The target is a putative transcriptional regulator from Faecalicoccus, or possibly one domain of it: MIPTQQLLELLKGSASLPEILQQIPDLDFPGYLQSLMELHDLKKNEIIAKTNIQRNYAYQIFDGSKHPGRDKVLQIAIAMRLDLHQTNNLLALSNNGSLYAKVKEDAILIYAIHHHYDLMKTNELLDAHGLKILD

Its site combines a helical surface with neighboring loops. The binder is a nanobody, numbered sequentially along its chain, and starts as: QVQLVESGGALVQPGGSLRLSCAASGFAISKDNMRWYRQAPGKEREWVAGIRPTPNIASYEDSVKGRFTISRDDARNTVYLQMNSLKPEDTAVYYCAKKEILFAIIIPEYWGQGTQVTVSS

Predicted starting complex, target first:
Amino acid sequence: MIPTQQLLELLKGSASLPEILQQIPDLDFPGYLQSLMELHDLKKNEIIAKTNIQRNYAYQIFDGSKHPGRDKVLQIAIAMRLDLHQTNNLLALSNNGSLYAKVKEDAILIYAIHHHYDLMKTNELLDAHGLKILD
Amino acid sequence: QVQLVESGGALVQPGGSLRLSCAASGFAISKDNMRWYRQAPGKEREWVAGIRPTPNIASYEDSVKGRFTISRDDARNTVYLQMNSLKPEDTAVYYCAKKEILFAIIIPEYWGQGTQVTVSS
Repeated sequence: MIPTQQLLELLKGSASLPEILQQIPDLDFPGYLQSLMELHDLKKNEIIAKTNIQRNYAYQIFDGSKHPGRDKVLQIAIAMRLDLHQTNNLLALSNNGSLYAKVKEDAILIYAIHHHYDLMKTNELLDAHGLKILD
Repeated sequence: QVQLVESGGALVQPGGSLRLSCAASGFAISKDNMRWYRQAPGKEREWVAGIRPTPNIASYEDSVKGRFTISRDDARNTVYLQMNSLKPEDTAVYYCAKKEILFAIIIPEYWGQGTQVTVSS
């Protein structure tokens, strides 16, 4: 397996594209989500219980049969207590915009993630600043 | 170089207690998820307990909840497993472990050599 920085250096250099692509694992949203559960010793039902996502829909997000919007991905990331890097990877793999600190809503979310707020406290913080909560 | 060295395994009677230690080097445990596994003879290795760096969240396999406590001393770079109310079915080699996640894939898993815990009368 190849680290991201090393992969980027290969892509900038003169190595053949087919050889570089062979080093990229098949990676998708439900696969990465499963890897994060494994890394953090998390169970699917425990994560879902900490979100406001309808239970059946949440299980479909985890098995890959439903494609979640940004608010759903953020709820899952917060429920899993992911760091910013892992959260942005989940957002990218679900074709959603990554958190960017110079956007005020995203700055609030980054703050909540770094300070390990749960979903309820994150939503209180968003609401206190006149922003739409994660639902 | 990542190294994990377990110690504290012993022979104990049912109902007894032990504290296992895992001395880590080559990385800071304060930044990693640390965990204990065990493997009884002829069985698959099973997850026992884990501890996340921040917030300091511990989790346990159902069969050990309330009896085992995982903890860590970041200053000594050491993880502990306090095992109380030991039962014969807790007999196993206990391993301290960490995983790395590389590019969304959990690839390397680092293990110690293990420490033997035997619970018998």

Every structure and every effect on binding here is computed, not measured.

Initially, binder N33 and R35 in CDR1 and R52 in CDR2 make polar contacts around target L39, H40 and D41, while CDR3 lies against target P25, L27, Y32, S35 and L39. Each variant is built on the best design so far, called the incumbent, and compared with it.

Can S59G, A104T, I105V and I106V together be regarded as beneficial for engaging the target?

Prediction: No, they are highly detrimental. In the incumbent's CDR3, A104 rests on target L27 and Y32, and I105 on target P25 and L27; the other two positions lack steady contacts. The variant has no reliable pose, so disturbed CDR3 packing is only a possible cause.

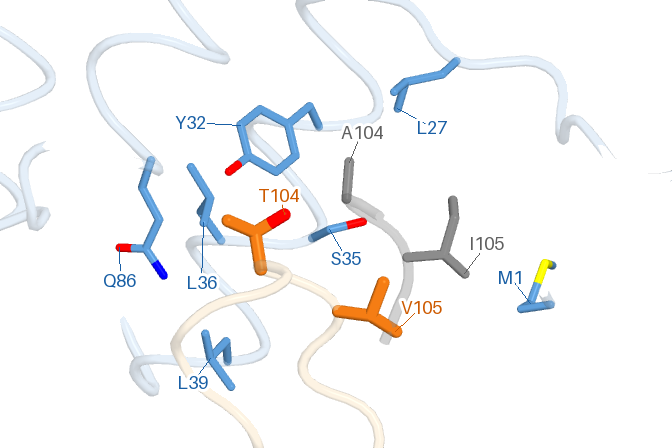
A104T and I105V overlaid on the incumbent's pose near target L27 and Y32, with old side chains gray, new ones orange and target residues blue. The close-ups each come from a single predicted structure, whose polar contacts are dashed; the text follows the consensus of the predictions, so the two can differ.

Is the interaction likely to be reinforced by K99Y and I106Y?

Prediction: No, likely severely undermined. Binder K99 only grazes target E38 and L39, and binder I106 has no stable partner. Two bulky rings may crowd CDR3, but the variant cannot be placed with confidence.

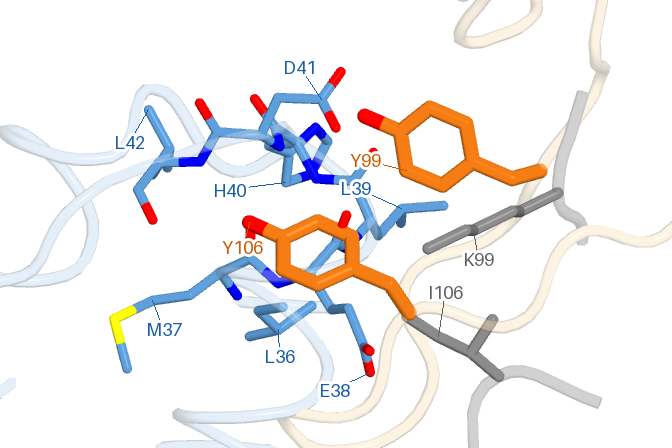
K99Y and I106Y overlaid on the incumbent's pose near target E38, L39 and D41.

Is the N33W, A104F variant an improvement over the incumbent?

Prediction: No, it is a long step backward. Binder N33 hydrogen-bonds to target H40 and the L39 backbone, a compact arrangement that tryptophan probably cannot reproduce. No dependable pose emerges, and either substitution could be responsible.

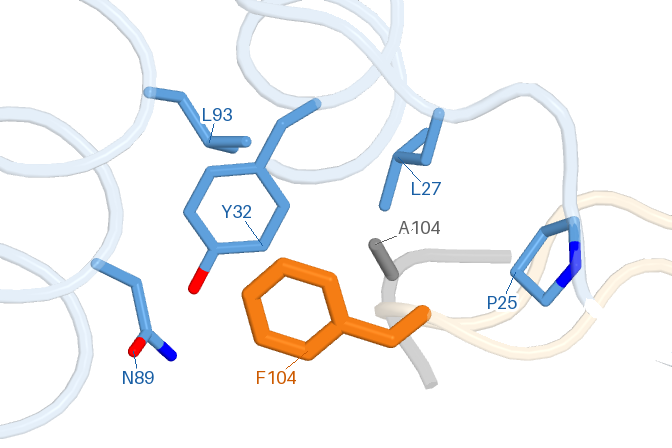
A104F with target P25, L27 and Y32.

Is the P55G, K99A, E100D variant a weaker or stronger partner?

Prediction: Much weaker, it appears. The incumbent's P55 leans on target H116, its K99 skims the helix, and its E100 makes no lasting contact. Losing proline's rigidity or lysine's charge could explain why the variant finds no convincing pose.

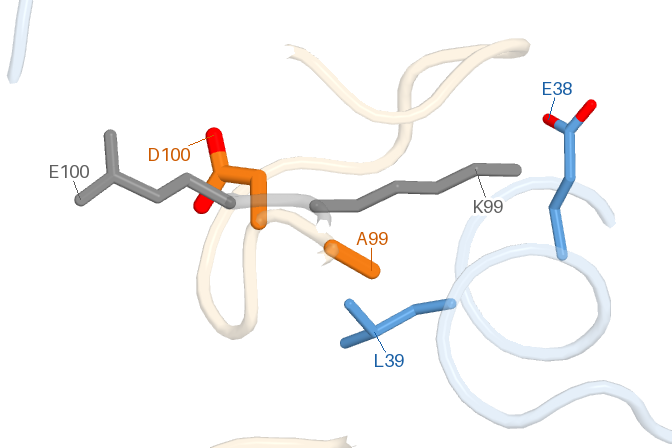
K99A and E100D overlaid on the incumbent's pose near target E38 and L39.

What do N33T, R35S and A104T do to the strength of the complex?

Prediction: They weaken it greatly, leaving the pose uncertain. Binder N33 and R35 both hydrogen-bond to the target's L39 backbone, and R35 forms a salt bridge with target D41. Serine lacks arginine's reach and charge, though the threonines may also hurt.

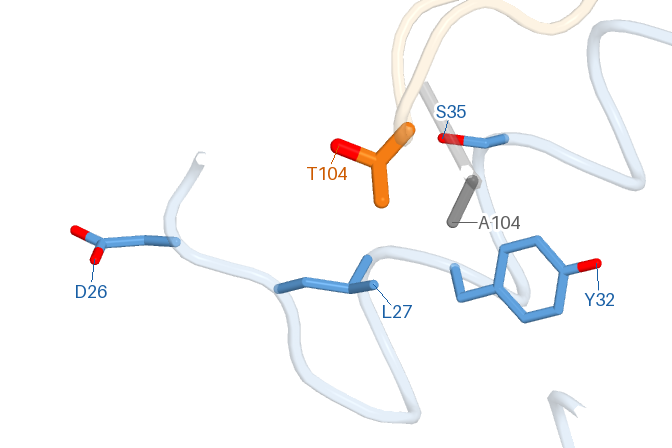
A104T overlaid on the incumbent's pose near target L27, Y32 and S35.

Can F103V, A104W and I106N be regarded as beneficial?

Prediction: No, they are strongly detrimental. Of these CDR3 residues, only A104 is firmly engaged, lying against target L27 and Y32 with a backbone hydrogen bond to target S35. Tryptophan may be awkwardly large there, although there is no trustworthy pose to check.

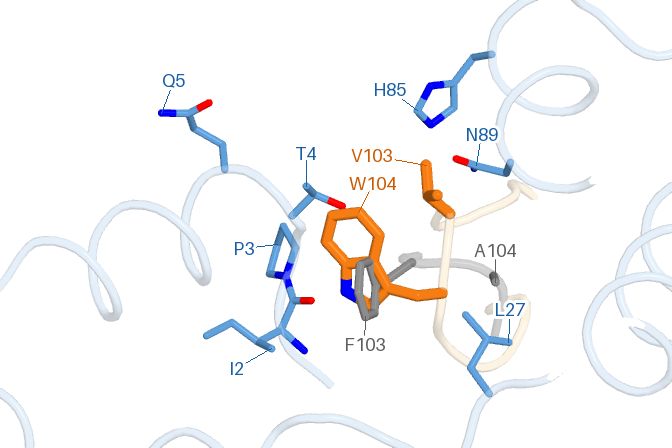
A104W and F103V overlaid on the incumbent's pose near target I2, L27 and N89.

Are N56S, A58T and A104G likely to reinforce the interaction?

Prediction: Yes, it is likely reinforced, and this variant becomes the incumbent. Binder G104 gives up alanine's packing but keeps the backbone bond to target S35. Positions 56 and 58 in CDR2 have no steady contacts before or after. Elsewhere, binder R52 gains packing on target R81, binder I101 on target S35, and binder T54 a hydrogen bond to target H116. Glycine may let the nanobody settle more closely, but its effect is not isolated.

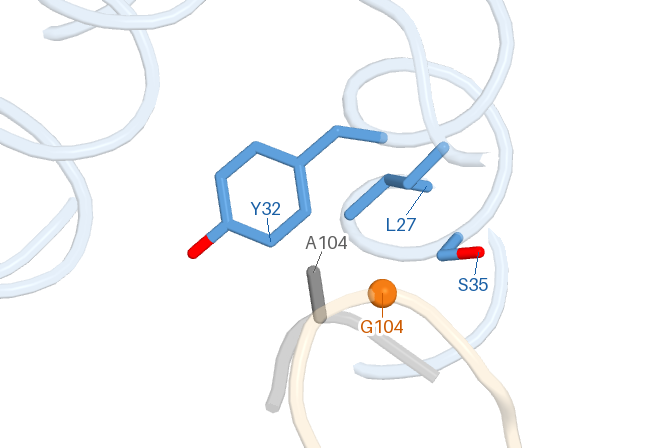
A104G with target L27, Y32 and S35.

Is the K99R, G104W variant an improvement over the incumbent?

Prediction: No, it is a step backward. Binder W104 gains packing against target M1, L27, Y32, N89 and L93. However, binder K99's salt bridge to target E38 gives way to glancing contacts, binder R35 loses its bond to the target backbone, and binder I101 leaves target S35. Added hydrophobic contact apparently does not repay these losses.

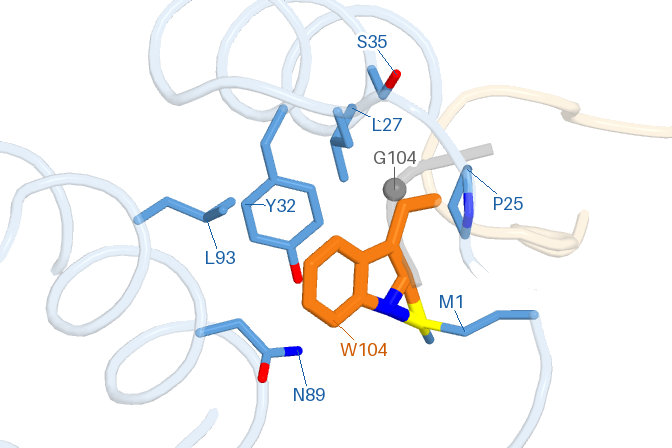
G104W with target M1, L27, Y32, N89 and L93.

Is the G50Y, T54V, I106P variant a weaker or stronger partner?

Prediction: Far weaker, it appears, with no credible pose. Valine cannot make binder T54's hydrogen bond to target H116. Tyrosine adds bulk near target D41, and proline may distort CDR3 where I106 now meets target E38 and L39. Any of these could contribute.

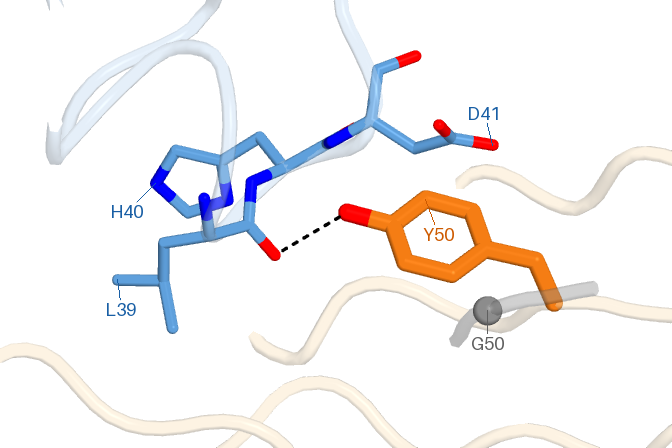
G50Y with target L39, H40 and D41.

What do L102I and I105N do to the strength of the complex?

Prediction: They strengthen it, and both are carried forward. Binder position 102 stops packing against target P3, and position 105 against target M1 and P25, leaving only faint contacts. Binder I107 gains contact with target S35, while binder R52 and I101 lose some packing. CDR3 may sit better when drawn less toward the target's loops, but the contacts do not clearly explain the gain.

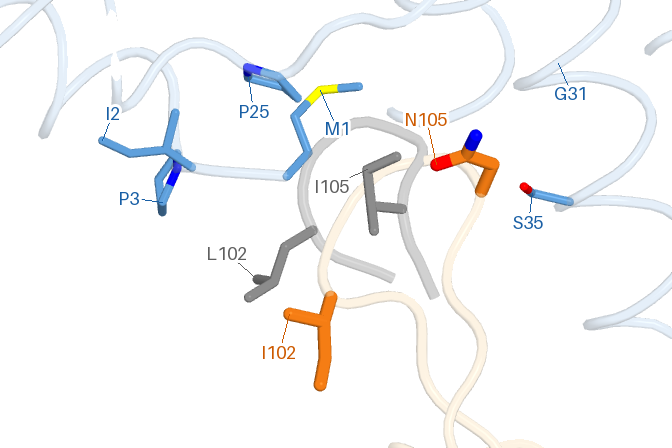
I105N and L102I with target M1, P3, P25 and S35.

Can P55G and S56G be regarded as beneficial?

Prediction: No, they are detrimental. Neither CDR2 position holds the target before or after, yet binder G104 loses its backbone bond to target S35. Local contacts offer no explanation; adjacent glycines may make the loop too flexible.

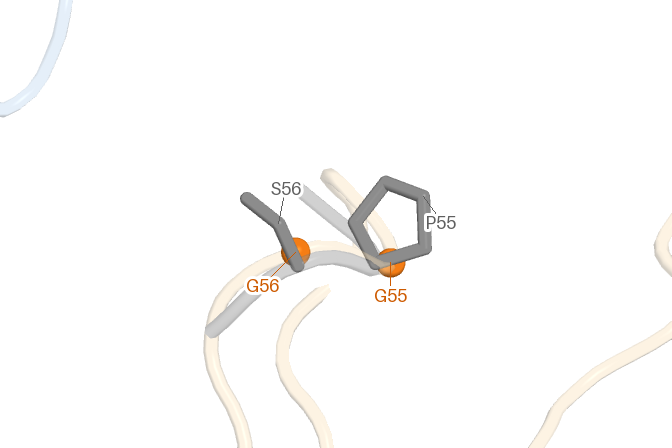
P55G and S56G, with no target residue close enough to draw.

Is the interaction likely to be reinforced by R35H, R52H, F103L and I107L?

Prediction: No, likely badly undermined, with the pose unresolved. Binder R35 pairs with target D41, and binder R52 reaches the backbone of target M80 and R81. Shorter, mostly neutral histidines probably cannot do either job, though the CDR3 substitutions may share the blame.

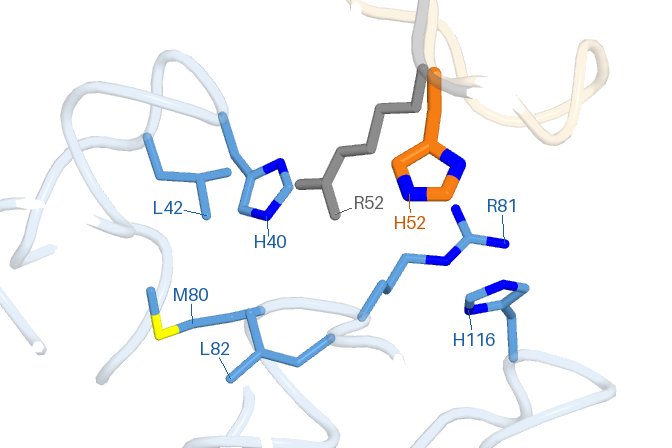
R52H overlaid on the incumbent's pose near target H40, M80 and R81.

Is the K99D, E109T variant an improvement over the incumbent?

Prediction: No, it is a major step backward, without a reliable pose. Binder K99 now forms a salt bridge with target D41 and a hydrogen bond to the target's E38 backbone, whereas binder E109 has no steady contact. Aspartate at 99 would plausibly be repelled by this acidic patch.

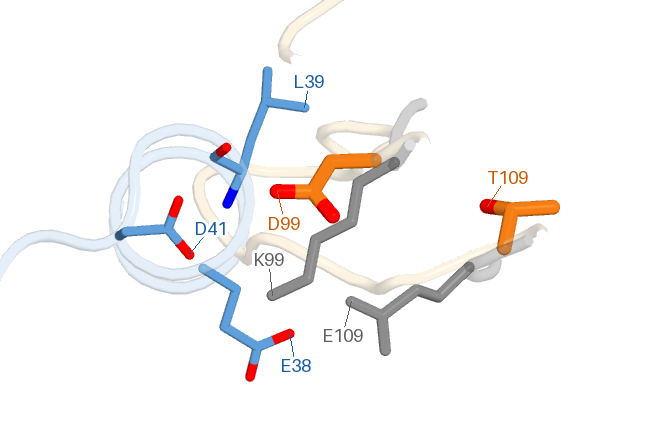
K99D and E109T overlaid on the incumbent's pose near target E38, L39 and D41.

Is the T54N, I107V, P108R, E109T variant a weaker or stronger partner?

Prediction: Stronger, it appears, and it becomes the incumbent. Binder N54 stays against target H116 without threonine's hydrogen bond, and binder V107 touches target E38 as well as S35. Binder R52 gains a hydrogen bond to target H40, and binder K99 and N105 gain packing on target E38 and G31, respectively, although binder W47 and G104 lose hydrogen bonds. Binder R108 and T109 make no persistent contact, but the more positive net charge may suit the acidic patch. The presence of E109T here also points to K99D as the previous variant's problem.

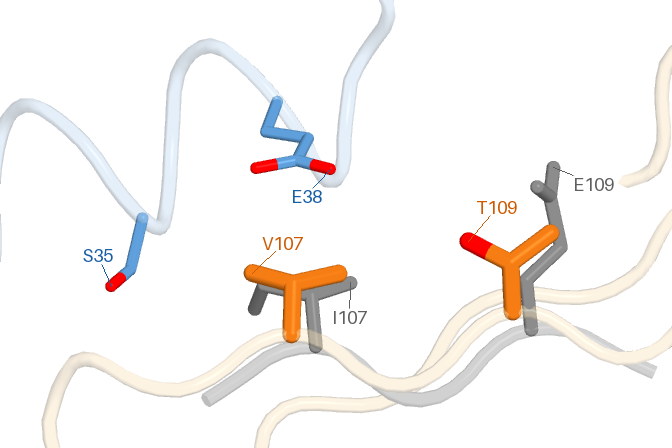
I107V and E109T with target S35 and E38.

What do K99V and I101V do to the strength of the complex?

Prediction: They weaken it sharply, and no clear pose remains. Valine cannot replace binder K99's salt bridge to target D41, and shortening binder I101 may loosen its fit against target S35 and L39.

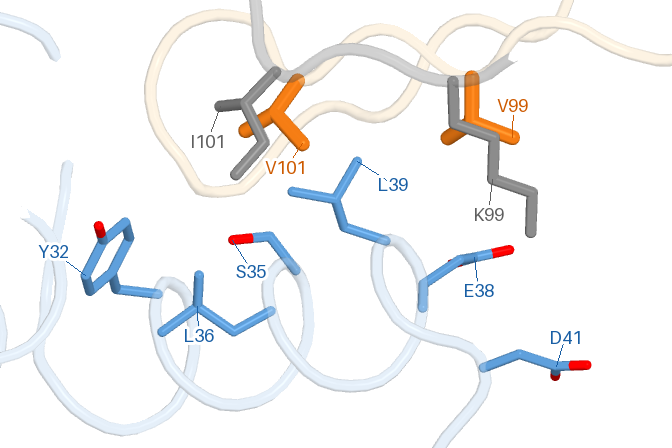
I101V and K99V with target S35, E38, L39 and D41.

Can R35S and N105F be regarded as beneficial?

Prediction: No, they are detrimental. The binder's new serine merely brushes target D41, losing arginine's salt bridge and its bond to the target's L39 backbone. Binder F105 packs against target P25 and L27 instead of G31, and binder R52 loses its hydrogen bond to target H40. The polar losses probably outweigh the new packing.

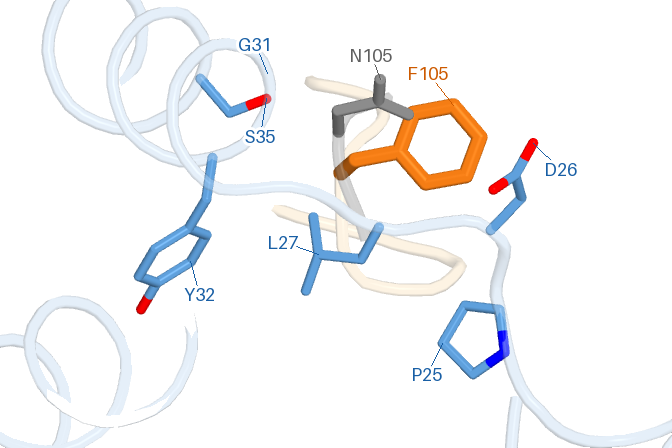
N105F with target P25, L27, G31 and S35.

Is the interaction likely to be reinforced by N33Y, R35D, I101R and G104S?

Prediction: No, likely greatly undermined. The substitutions replace binder N33's hydrogen-bonding amide, set an acid opposite target D41, and put a charge where binder I101 covers target L39. Binder G104 had only light contacts. Without a dependable pose, the effects cannot be separated.

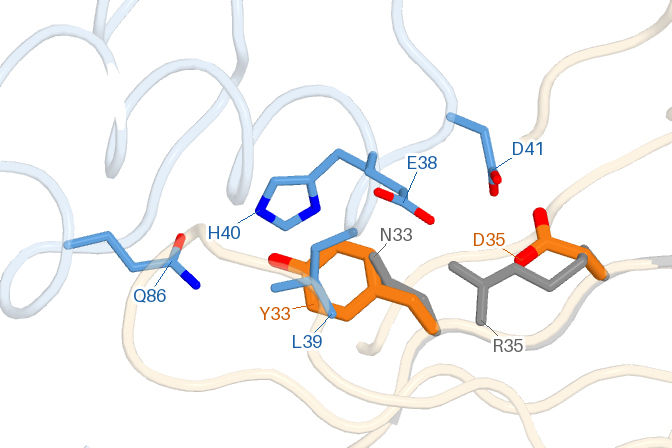
N33Y and R35D overlaid on the incumbent's pose near target L39, H40 and D41.

The best design overall carries T54N, N56S, A58T, L102I, A104G, I105N, I107V, P108R and E109T. Its interface is confidently modelled, and it is predicted to be a far better binder than the start: QVQLVESGGALVQPGGSLRLSCAASGFAISKDNMRWYRQAPGKEREWVAGIRPNPSITSYEDSVKGRFTISRDDARNTVYLQMNSLKPEDTAVYYCAKKEIIFGNIVRTYWGQGTQVTVSS

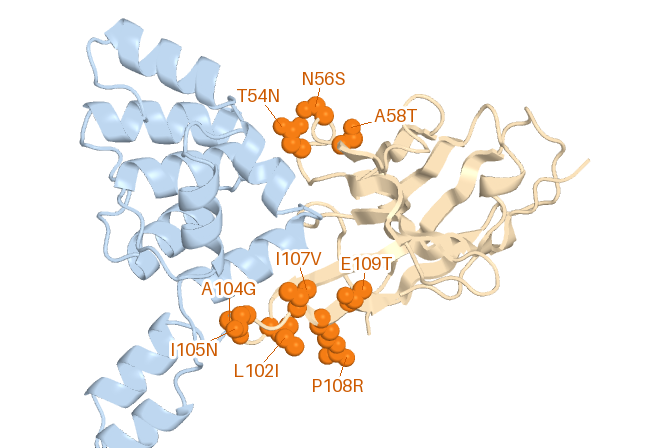
The whole final complex, with the target pale blue, the binder pale orange and side chains that differ from the start as orange spheres.

The predictions favor a polar grip on the target's stretch from E38 to D41. Binder N33 supplies a compact amide for target H40 and the L39 backbone. Binder R35 and K99 supply long, positive side chains for target D41, against which the framework's W47 packs. Binder R52 reaches target H40 and the backbone of M80 and R81, with binder N54 and I57 resting on target H116.

In CDR3, they favor moderate aliphatic side chains at 101 and 107 against target S35, E38 and L39, glycine at 104, and a small polar residue at 105 beside target G31. Because substitutions came in groups, these preferences are inferences. The predictions argue against removing or reversing the binder's positive charges at 35, 52 and 99, placing aromatic bulk at 33 or 104, and loosening CDR2 with consecutive glycines.